The binder covers a loop-rich surface, flanked by helical stretches, on a 2Fe-2S ferredoxin-type domain-containing protein from a Nitrospinota bacterium. It is an antibody Fv. All structures and outcomes here are computed predictions, and no binding has been measured.

Target sequence: MSGTSLEGGGFIDRPGSRAAHLKGARPLASIRIQNFDTVHEADIGSTILEANLDNDVDHPNDCGGNCACSTCKVIVISGAEFISPQEEDERDTLDAYGWDPGDYRLSCQCAFESEGEVVIEFPEPE

Starting antibody: VH: QVKLVQSGAEVKKPGASVKVSCKASGYSGAHLYYAWVRQAPGQGLEWIGEILVVIDWKNYAQKFQGRATMTADTSTSTVYMELSSLRSEDTAVYYCARDQPGKIGIDVWGQGTTVTVSS VL: DIQMTQSPSSLSASVGDRVTITCQASQDISNDLNWYQQKPGKAPKLLIYYTNKLESGVPSRFSGSGSGTDYTFTISSLQPEDIATYYCQQDLVYPPTFGGGTKVEIK

Predicted starting complex, target first:
Amino acid sequence: MSGTSLEGGGFIDRPGSRAAHLKGARPLASIRIQNFDTVHEADIGSTILEANLDNDVDHPNDCGGNCACSTCKVIVISGAEFISPQEEDERDTLDAYGWDPGDYRLSCQCAFESEGEVVIEFPEPE
Amino acid sequence: QVKLVQSGAEVKKPGASVKVSCKASGYSGAHLYYAWVRQAPGQGLEWIGEILVVIDWKNYAQKFQGRATMTADTSTSTVYMELSSLRSEDTAVYYCARDQPGKIGIDVWGQGTTVTVSS
Amino acid sequence: DIQMTQSPSSLSASVGDRVTITCQASQDISNDLNWYQQKPGKAPKLLIYYTNKLESGVPSRFSGSGSGTDYTFTISSLQPEDIATYYCQQDLVYPPTFGGGTKVEIK
Repeated sequence: MSGTSLEGGGFIDRPGSRAAHLKGARPLASIRIQNFDTVHEADIGSTILEANLDNDVDHPNDCGGNCACSTCKVIVISGAEFISPQEEDERDTLDAYGWDPGDYRLSCQCAFESEGEVVIEFPEPE
Repeated sequence: QVKLVQSGAEVKKPGASVKVSCKASGYSGAHLYYAWVRQAPGQGLEWIGEILVVIDWKNYAQKFQGRATMTADTSTSTVYMELSSLRSEDTAVYYCARDQPGKIGIDVWGQGTTVTVSS
Repeated sequence: DIQMTQSPSSLSASVGDRVTITCQASQDISNDLNWYQQKPGKAPKLLIYYTNKLESGVPSRFSGSGSGTDYTFTISSLQPEDIATYYCQQDLVYPPTFGGGTKVEIK
């Protein structure tokens, strides 16, 4: 029974998914993570990486979100129009680590610019 | 690292307006929430409002609604707060600050701008 | 607006003492409570966010606890450089209001 398995581990102890994001007035977007079939909110202005970390998602980020590694990479399934466009530094970093910039985004470089839902998928481990 | 540099001290007469600037250095701040907080001499901290530049979103404390106006100039990475119809009780240090997305609070503060309102 | 009642308004303690400051919200703020330190002539500095999380670079002698409407800030062993005024702030509902401050001095 899927519903009852969440009672003890619900969203009570995840600070990023709580009322602070829901100050009622701040503009919000959302992230759906296809791997886990979960959804959480993101402040407009935050990156996918920041919003995921704030919501206790285990999101690799070896360089700490500085566009200097590829560990934060995701696949954007839908909603690319709600996040900042891919820039040359991001493409160069993906290329340097052997990832096609046409297929991947660095989540630390994906800042929300409008309301909407972005659907992401973490790529399989190499 | 974000640094916030504010304009210099101002002396104003009652009834005038003041416009304080806040320049983000280190990178463009279009995706930052800029908050304005003031502190009267010997008093505590009072939140005025905040602005998110990328979508021109603003939120003012009700006490300042209609008197405070926040604007931004993205070409210079500068935000402004203008307070009109000044009174002596508006004498304070005015801070701009970055309020991070999420629940982290106000983690970067400008140096403050002293505004003195006297006849 | 959510009112934040901070106690005491001032205190004096010796180096090495444990110092406790309390903050009470007029309604449940769901742990969205920050603590700031302000030294004379300086801007405030964030020490603790979301009740008990230390900002980067903040010494471990600073801590926070609480839930609901009642929150506590503790300095486990007061140091001379901790002379400052401390403010709580709720960050749940606009406007994010501050407590009245607690001035901490060394006697």

Heavy- and light-chain residues carry the prefixes H: and L: and are numbered sequentially along each chain. Unprefixed residues belong to the target. Each mutant is compared with the parent sequence, the best design so far.

## Mutant 1

What happens when H:p.Leu52Gly, H:p.Pro101Tyr, L:p.Leu92Ser and L:p.Tyr94Leu are combined?

Result: The mutant is predicted to bind much more weakly and cannot be placed reliably on the target. In the parent, H:Leu52 rests against Ile44, H:Pro101 meets Asp43 and Ser46, and L:Leu92 grazes Ala19, Ala20 and Lys23. L:Tyr94 lies against Ala25 and Arg26, hydrogen-bonding to the latter. Glycine gives up a hydrophobic side chain and leucine lacks tyrosine's hydroxyl, but no single substitution can be blamed.

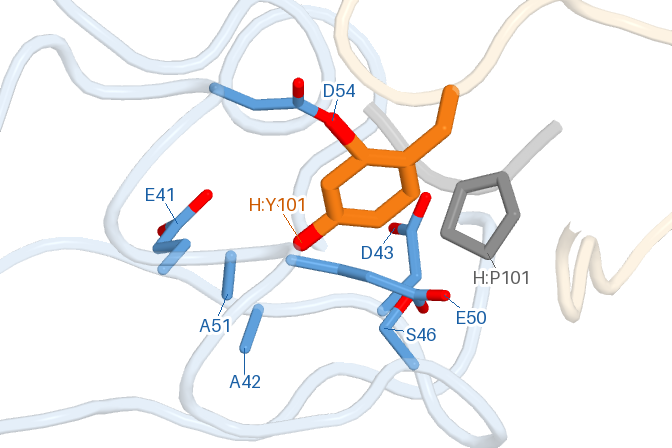
H:p.Pro101Tyr near Asp43 and Ser46, with the old side chain gray, the new one orange and target residues blue. Each close-up shows one of several predicted models, with close polar atoms joined by dashes; some don't hold up in repeat predictions, and the text doesn't count them.

## Mutant 2

How does the antibody respond to H:p.His31Asn, H:p.Glu50Leu, H:p.Trp57Phe and H:p.Pro101Trp?

Result: Predicted affinity decreases sharply, again without a dependable pose. The parent's H:His31 hydrogen-bonds to Glu113, H:Glu50 forms a salt bridge with Arg26, and H:Trp57 covers Ala25 through Pro27 while bonding to the Ala25 backbone. Leucine cannot pair with arginine, phenylalanine lacks the indole donor, and tryptophan is far bulkier than proline. Any of these could contribute.

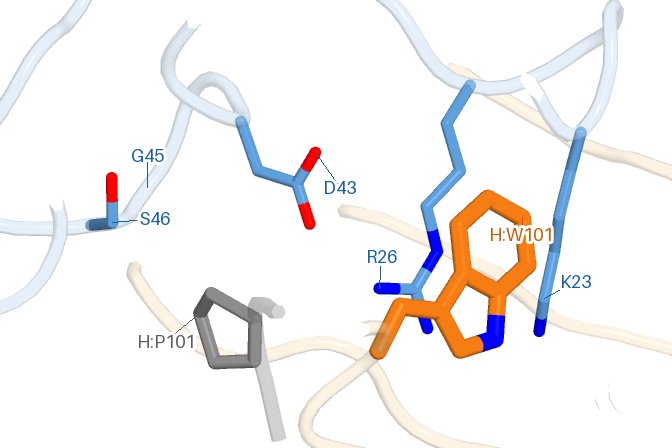
H:p.Pro101Trp overlaid on the parent's pose, near Asp43, Gly45 and Ser46.

## Mutant 3

What does H:p.Ala30Arg do in CDR-H1?

Result: This mutant is predicted to bind more tightly and becomes the parent sequence. Alanine has no stable target contact, whereas the long, positive arginine reaches Glu113 to form a salt bridge. That pairing probably explains the gain, although the pose also shifts and L:Tyr50 leaves Pro15.

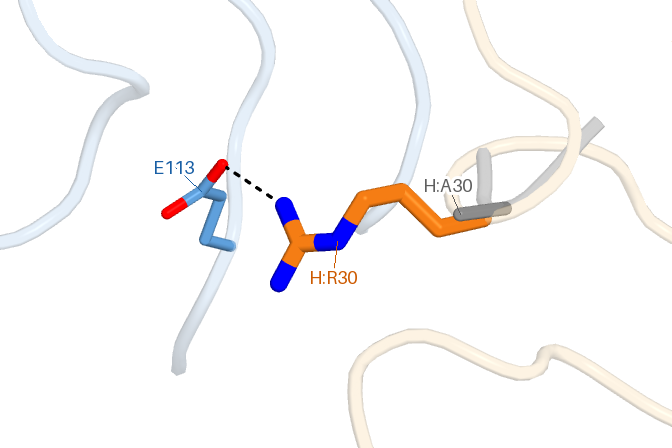
H:p.Ala30Arg beside Glu113.

## Mutant 4

What follows from pairing H:p.Gln100Arg in CDR-H3 with L:p.Asp32Gly in CDR-L1?

Result: Predicted affinity increases, and both substitutions are carried forward. H:Arg100 keeps glutamine's backbone hydrogen bond to Arg26, adds another to Lys23 and forms a salt bridge with the target's Glu50. H:Ile104 also gains a backbone bond to Lys23. Neither light-chain residue makes lasting contact, so arginine is the likelier contributor, though it is not tested alone.

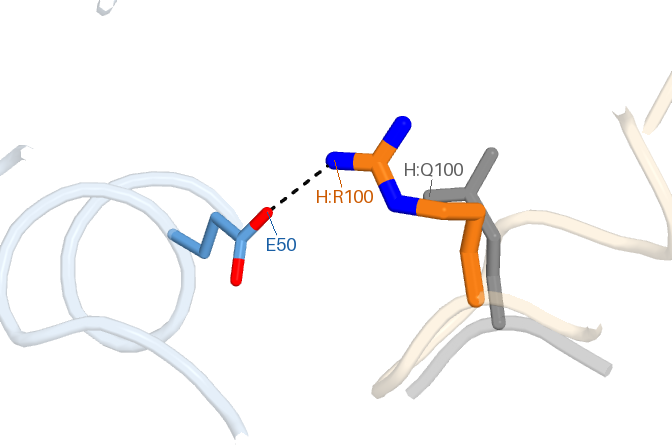
H:p.Gln100Arg beside the target's Glu50.

## Mutant 5

What is the effect of lengthening a CDR-H3 acid with H:p.Asp99Glu?

Result: The antibody is predicted to bind far more weakly. Aspartate forms salt bridges with both Lys23 and Arg26, but glutamate retains only Arg26. The pose moves, H:Arg100 loses both backbone bonds, and H:His31 loses its packing against Glu113. Since charge is unchanged, the extra methylene probably spoils a precise fit.

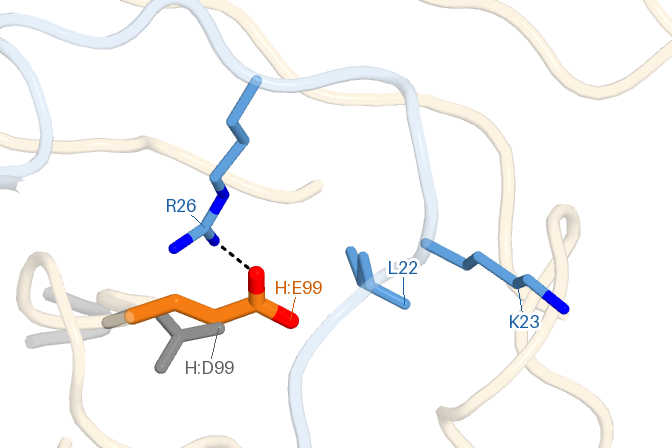
H:p.Asp99Glu near Lys23 and Arg26.

## Mutant 6

How does L:p.Asp91Ile in CDR-L3 compare?

Result: Predicted affinity stays about the same, and the parent is retained. Aspartate contacts Leu22 and pairs with Lys23, while isoleucine only brushes Ala20, His21 and Leu22. In the shifted pose, the H:Asp99 bridge to Lys23 and the H:Arg100 bridge to Glu50 disappear. New packing of H:Ile104 against His21, Leu22 and Arg26 may compensate.

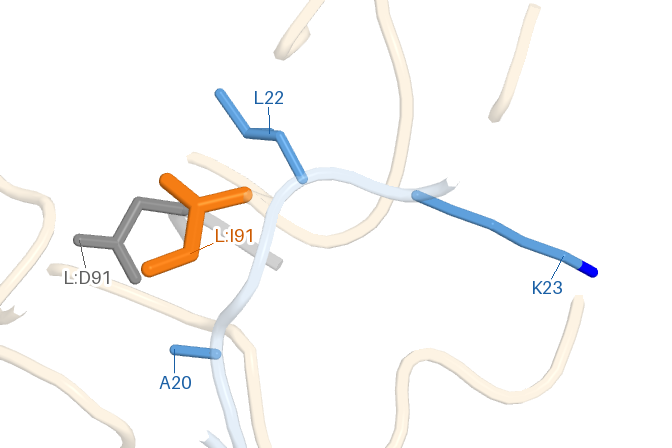
L:p.Asp91Ile near Ala20, Leu22 and Lys23.

## Mutant 7

What comes of H:p.Arg30Ala, H:p.Pro101Asp, L:p.Leu92Pro and L:p.Tyr94Arg together?

Result: Predicted affinity decreases steeply, and no trustworthy complex emerges. Alanine forfeits the Glu113 salt bridge, and proline could disturb the backbone bond between L:Leu92 and Leu22. In the parent's pose, aspartate would sit near Asp43, and arginine would replace the tyrosine bonded to Arg26. Both invite like-charge repulsion, but the individual effects are unresolved.

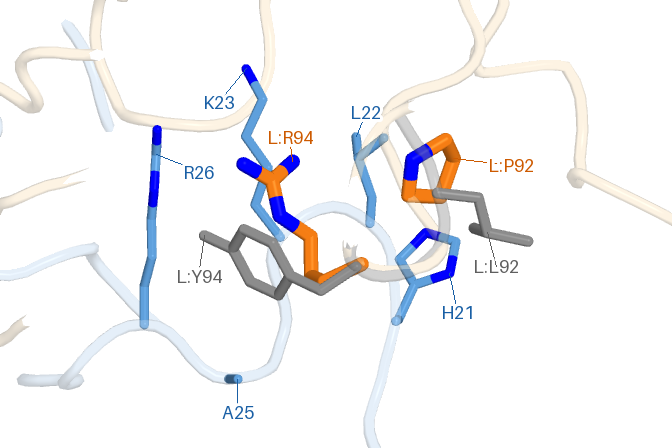
L:p.Tyr94Arg and L:p.Leu92Pro overlaid on the parent's pose, near Leu22, Lys23 and Arg26.

## Mutant 8

How do H:p.Asp99Thr, H:p.Arg100Pro, H:p.Gly105Ser and L:p.Gly32Lys affect the complex?

Result: The combination is predicted to bind more weakly. Threonine offers one hydrogen-bond partner, Arg26, where aspartate had salt bridges to Lys23 and Arg26. Proline keeps the backbone bond to Arg26 but loses Lys23 and Glu50. The new serine and lysine make no persistent contact, and the pose shifts. Lost charge pairing is a plausible cause.

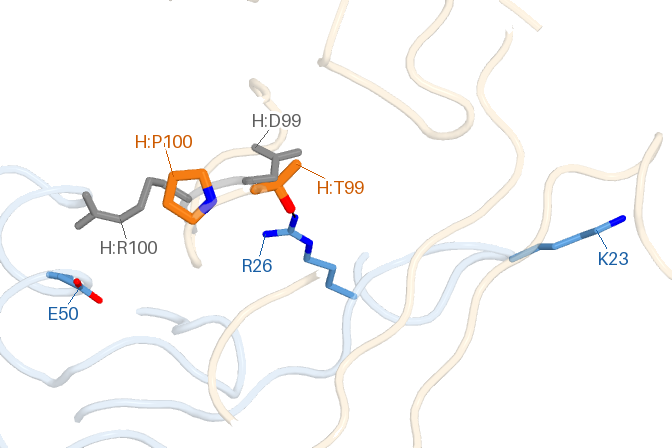
H:p.Arg100Pro and H:p.Asp99Thr near the target's Lys23, Arg26 and Glu50.

## Mutant 9

What changes with H:p.Gly102Ser and H:p.Ile104Asp in CDR-H3?

Result: Predicted affinity decreases. Serine lies against Asp54 but lacks glycine's backbone bonds to Lys23 and Asp43, and aspartate loses isoleucine's backbone bond to Lys23. As the pose shifts, H:Arg100 also releases Lys23 and H:Pro101 leaves Asp43. In this setting, the pair seems to loosen the loop's backbone attachment.

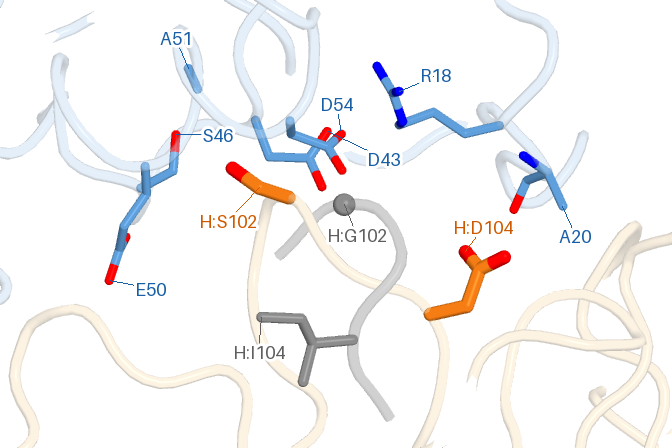
H:p.Gly102Ser and H:p.Ile104Asp near Asp43 and Asp54.

## Mutant 10

What about H:p.Gly105Arg with H:p.Ile106Met, further along CDR-H3?

Result: This pair is predicted to bind more weakly. Glycine lightly touches Lys23, isoleucine has no regular contact, and neither replacement finds a partner. The pose changes, separating H:Asp99 and H:Arg100 from Lys23. A large positive side chain near that lysine may be unfavorable, or the loop may change shape.

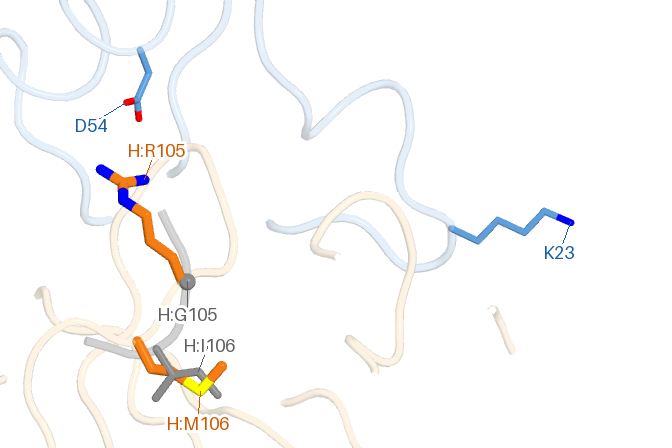
H:p.Gly105Arg and H:p.Ile106Met with Lys23 and Asp54.

## Mutant 11

How does H:p.Gly102Ser behave alongside H:p.Gly105Arg?

Result: A large decrease in affinity is predicted. Serine hydrogen-bonds to Asp54 in place of glycine's backbone bonds to Lys23 and Asp43, and arginine again has no partner. H:Asp99 and H:Arg100 lose Lys23 in the altered pose. Replacing both glycines may restrict the backbone shapes this loop can adopt.

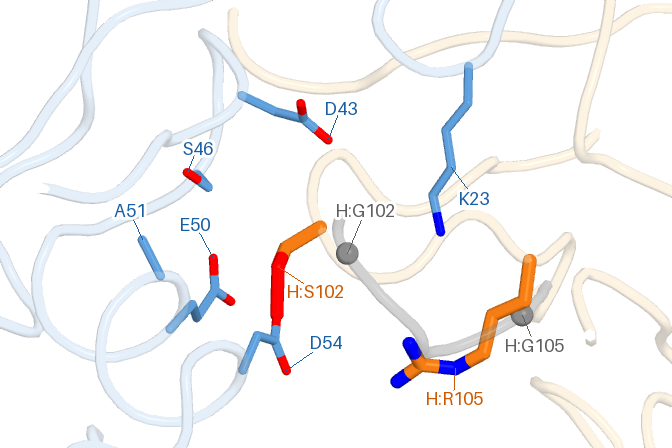
H:p.Gly102Ser and H:p.Gly105Arg near Lys23, Asp43 and Asp54.

## Mutant 12

What do L:p.Val93Glu and L:p.Pro96Leu do in CDR-L3?

Result: The mutant is predicted to bind more tightly and becomes the parent sequence. The old residues have no sustained contact, and the new ones only skim Lys23. Their neighbors change more: L:Leu92 gains backbone-to-backbone bonds with Lys23 and Gly24, and L:Tyr94 gains packing against Arg26. The benefit may therefore come indirectly, from a better-seated loop.

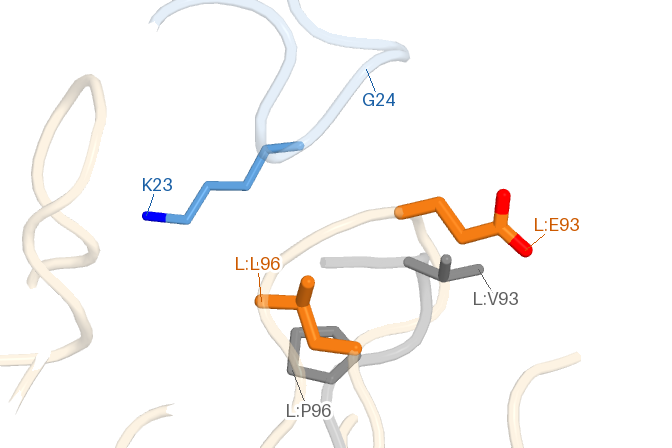
L:p.Val93Glu and L:p.Pro96Leu near Lys23 and Gly24.

## Mutant 13

What is the outcome of H:p.Val53Pro, H:p.Gly102Ser, H:p.Lys103Arg and H:p.Ile104Asp?

Result: Predicted affinity increases, and all four pass into the parent sequence. Serine keeps glycine's backbone bond to Asp43 and adds bonds to Asp54 and the His21 backbone. Lysine had contacted Leu22 and Asp54, whereas arginine lies along Ala20 through Lys23, bonding to the Ala20 and His21 backbones. Neither valine nor proline engages the target.

There are apparent costs: H:Asp104 loses the bond to Lys23 and approaches the like-charged Asp54, while H:Arg100 releases Lys23 and Glu50. The serine and aspartate together lower predicted affinity in mutant 9, so their effect seems to depend on context. H:Arg103 may supply that context, but H:Pro53 and the light chain differ too.

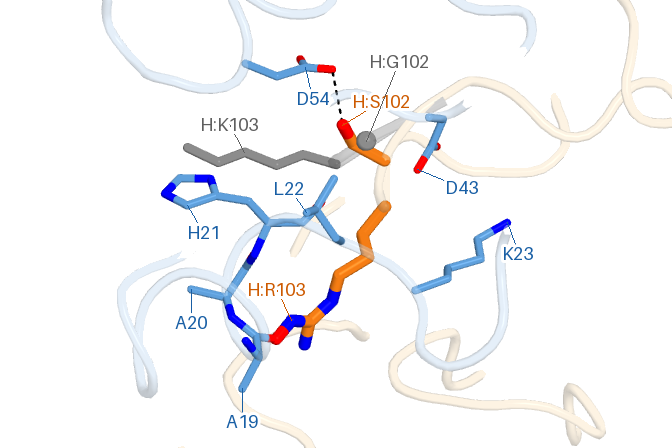
H:p.Lys103Arg and H:p.Gly102Ser near Ala20, His21, Asp43 and Asp54.

## Mutant 14

What difference does L:p.Gly32Asn make in CDR-L1?

Result: The antibody is predicted to bind more weakly, so glycine stays. Neither residue touches the target consistently, and the contacts do not explain the decrease.

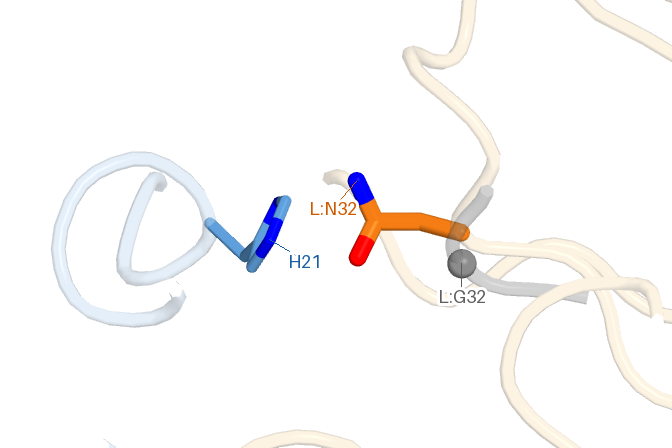
L:p.Gly32Asn with His21.

## What the predictions favor

Mutant 13 is the best design overall and is predicted to bind much more tightly than the starting antibody, with a confidently modelled interface. It carries the substitutions from mutants 3, 4, 12 and 13.

Final antibody: VH: QVKLVQSGAEVKKPGASVKVSCKASGYSGRHLYYAWVRQAPGQGLEWIGEILPVIDWKNYAQKFQGRATMTADTSTSTVYMELSSLRSEDTAVYYCARDRPSRDGIDVWGQGTTVTVSS VL: DIQMTQSPSSLSASVGDRVTITCQASQDISNGLNWYQQKPGKAPKLLIYYTNKLESGVPSRFSGSGSGTDYTFTISSLQPEDIATYYCQQDLEYPLTFGGGTKVEIK

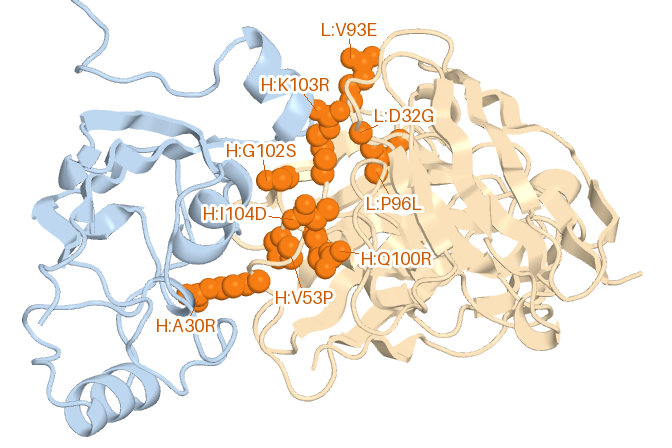
The final complex, with the target pale blue, the binder pale orange and side chains that differ from the start as orange spheres.

The predictions favor surrounding Arg26 with acids, H:Glu50 and H:Asp99, and aromatics, H:Tyr33, H:Trp57 and L:Tyr94. At H:99 they prefer aspartate, which also pairs with Lys23. Glu113 suits a positive partner at H:30, beside the hydrogen-bonding H:His31. Hydrophobic H:Leu52 and H:Ile55 cover Ile44, although neither is tested alone.

The loop region from Ala20 to Gly24 offers backbone hydrogen bonds, met by H:Ser102, H:Arg103 and L:Leu92. The small polar H:Ser102 also reaches Asp54, but it is favored only with the accompanying substitutions.

The predictions argue against glutamate at H:99 and asparagine at L:32. More tentatively, since these changes occur only in combinations, they favor keeping H:Pro101, H:Gly105 and L:Tyr94, and avoiding the removal of Arg26's acidic partners.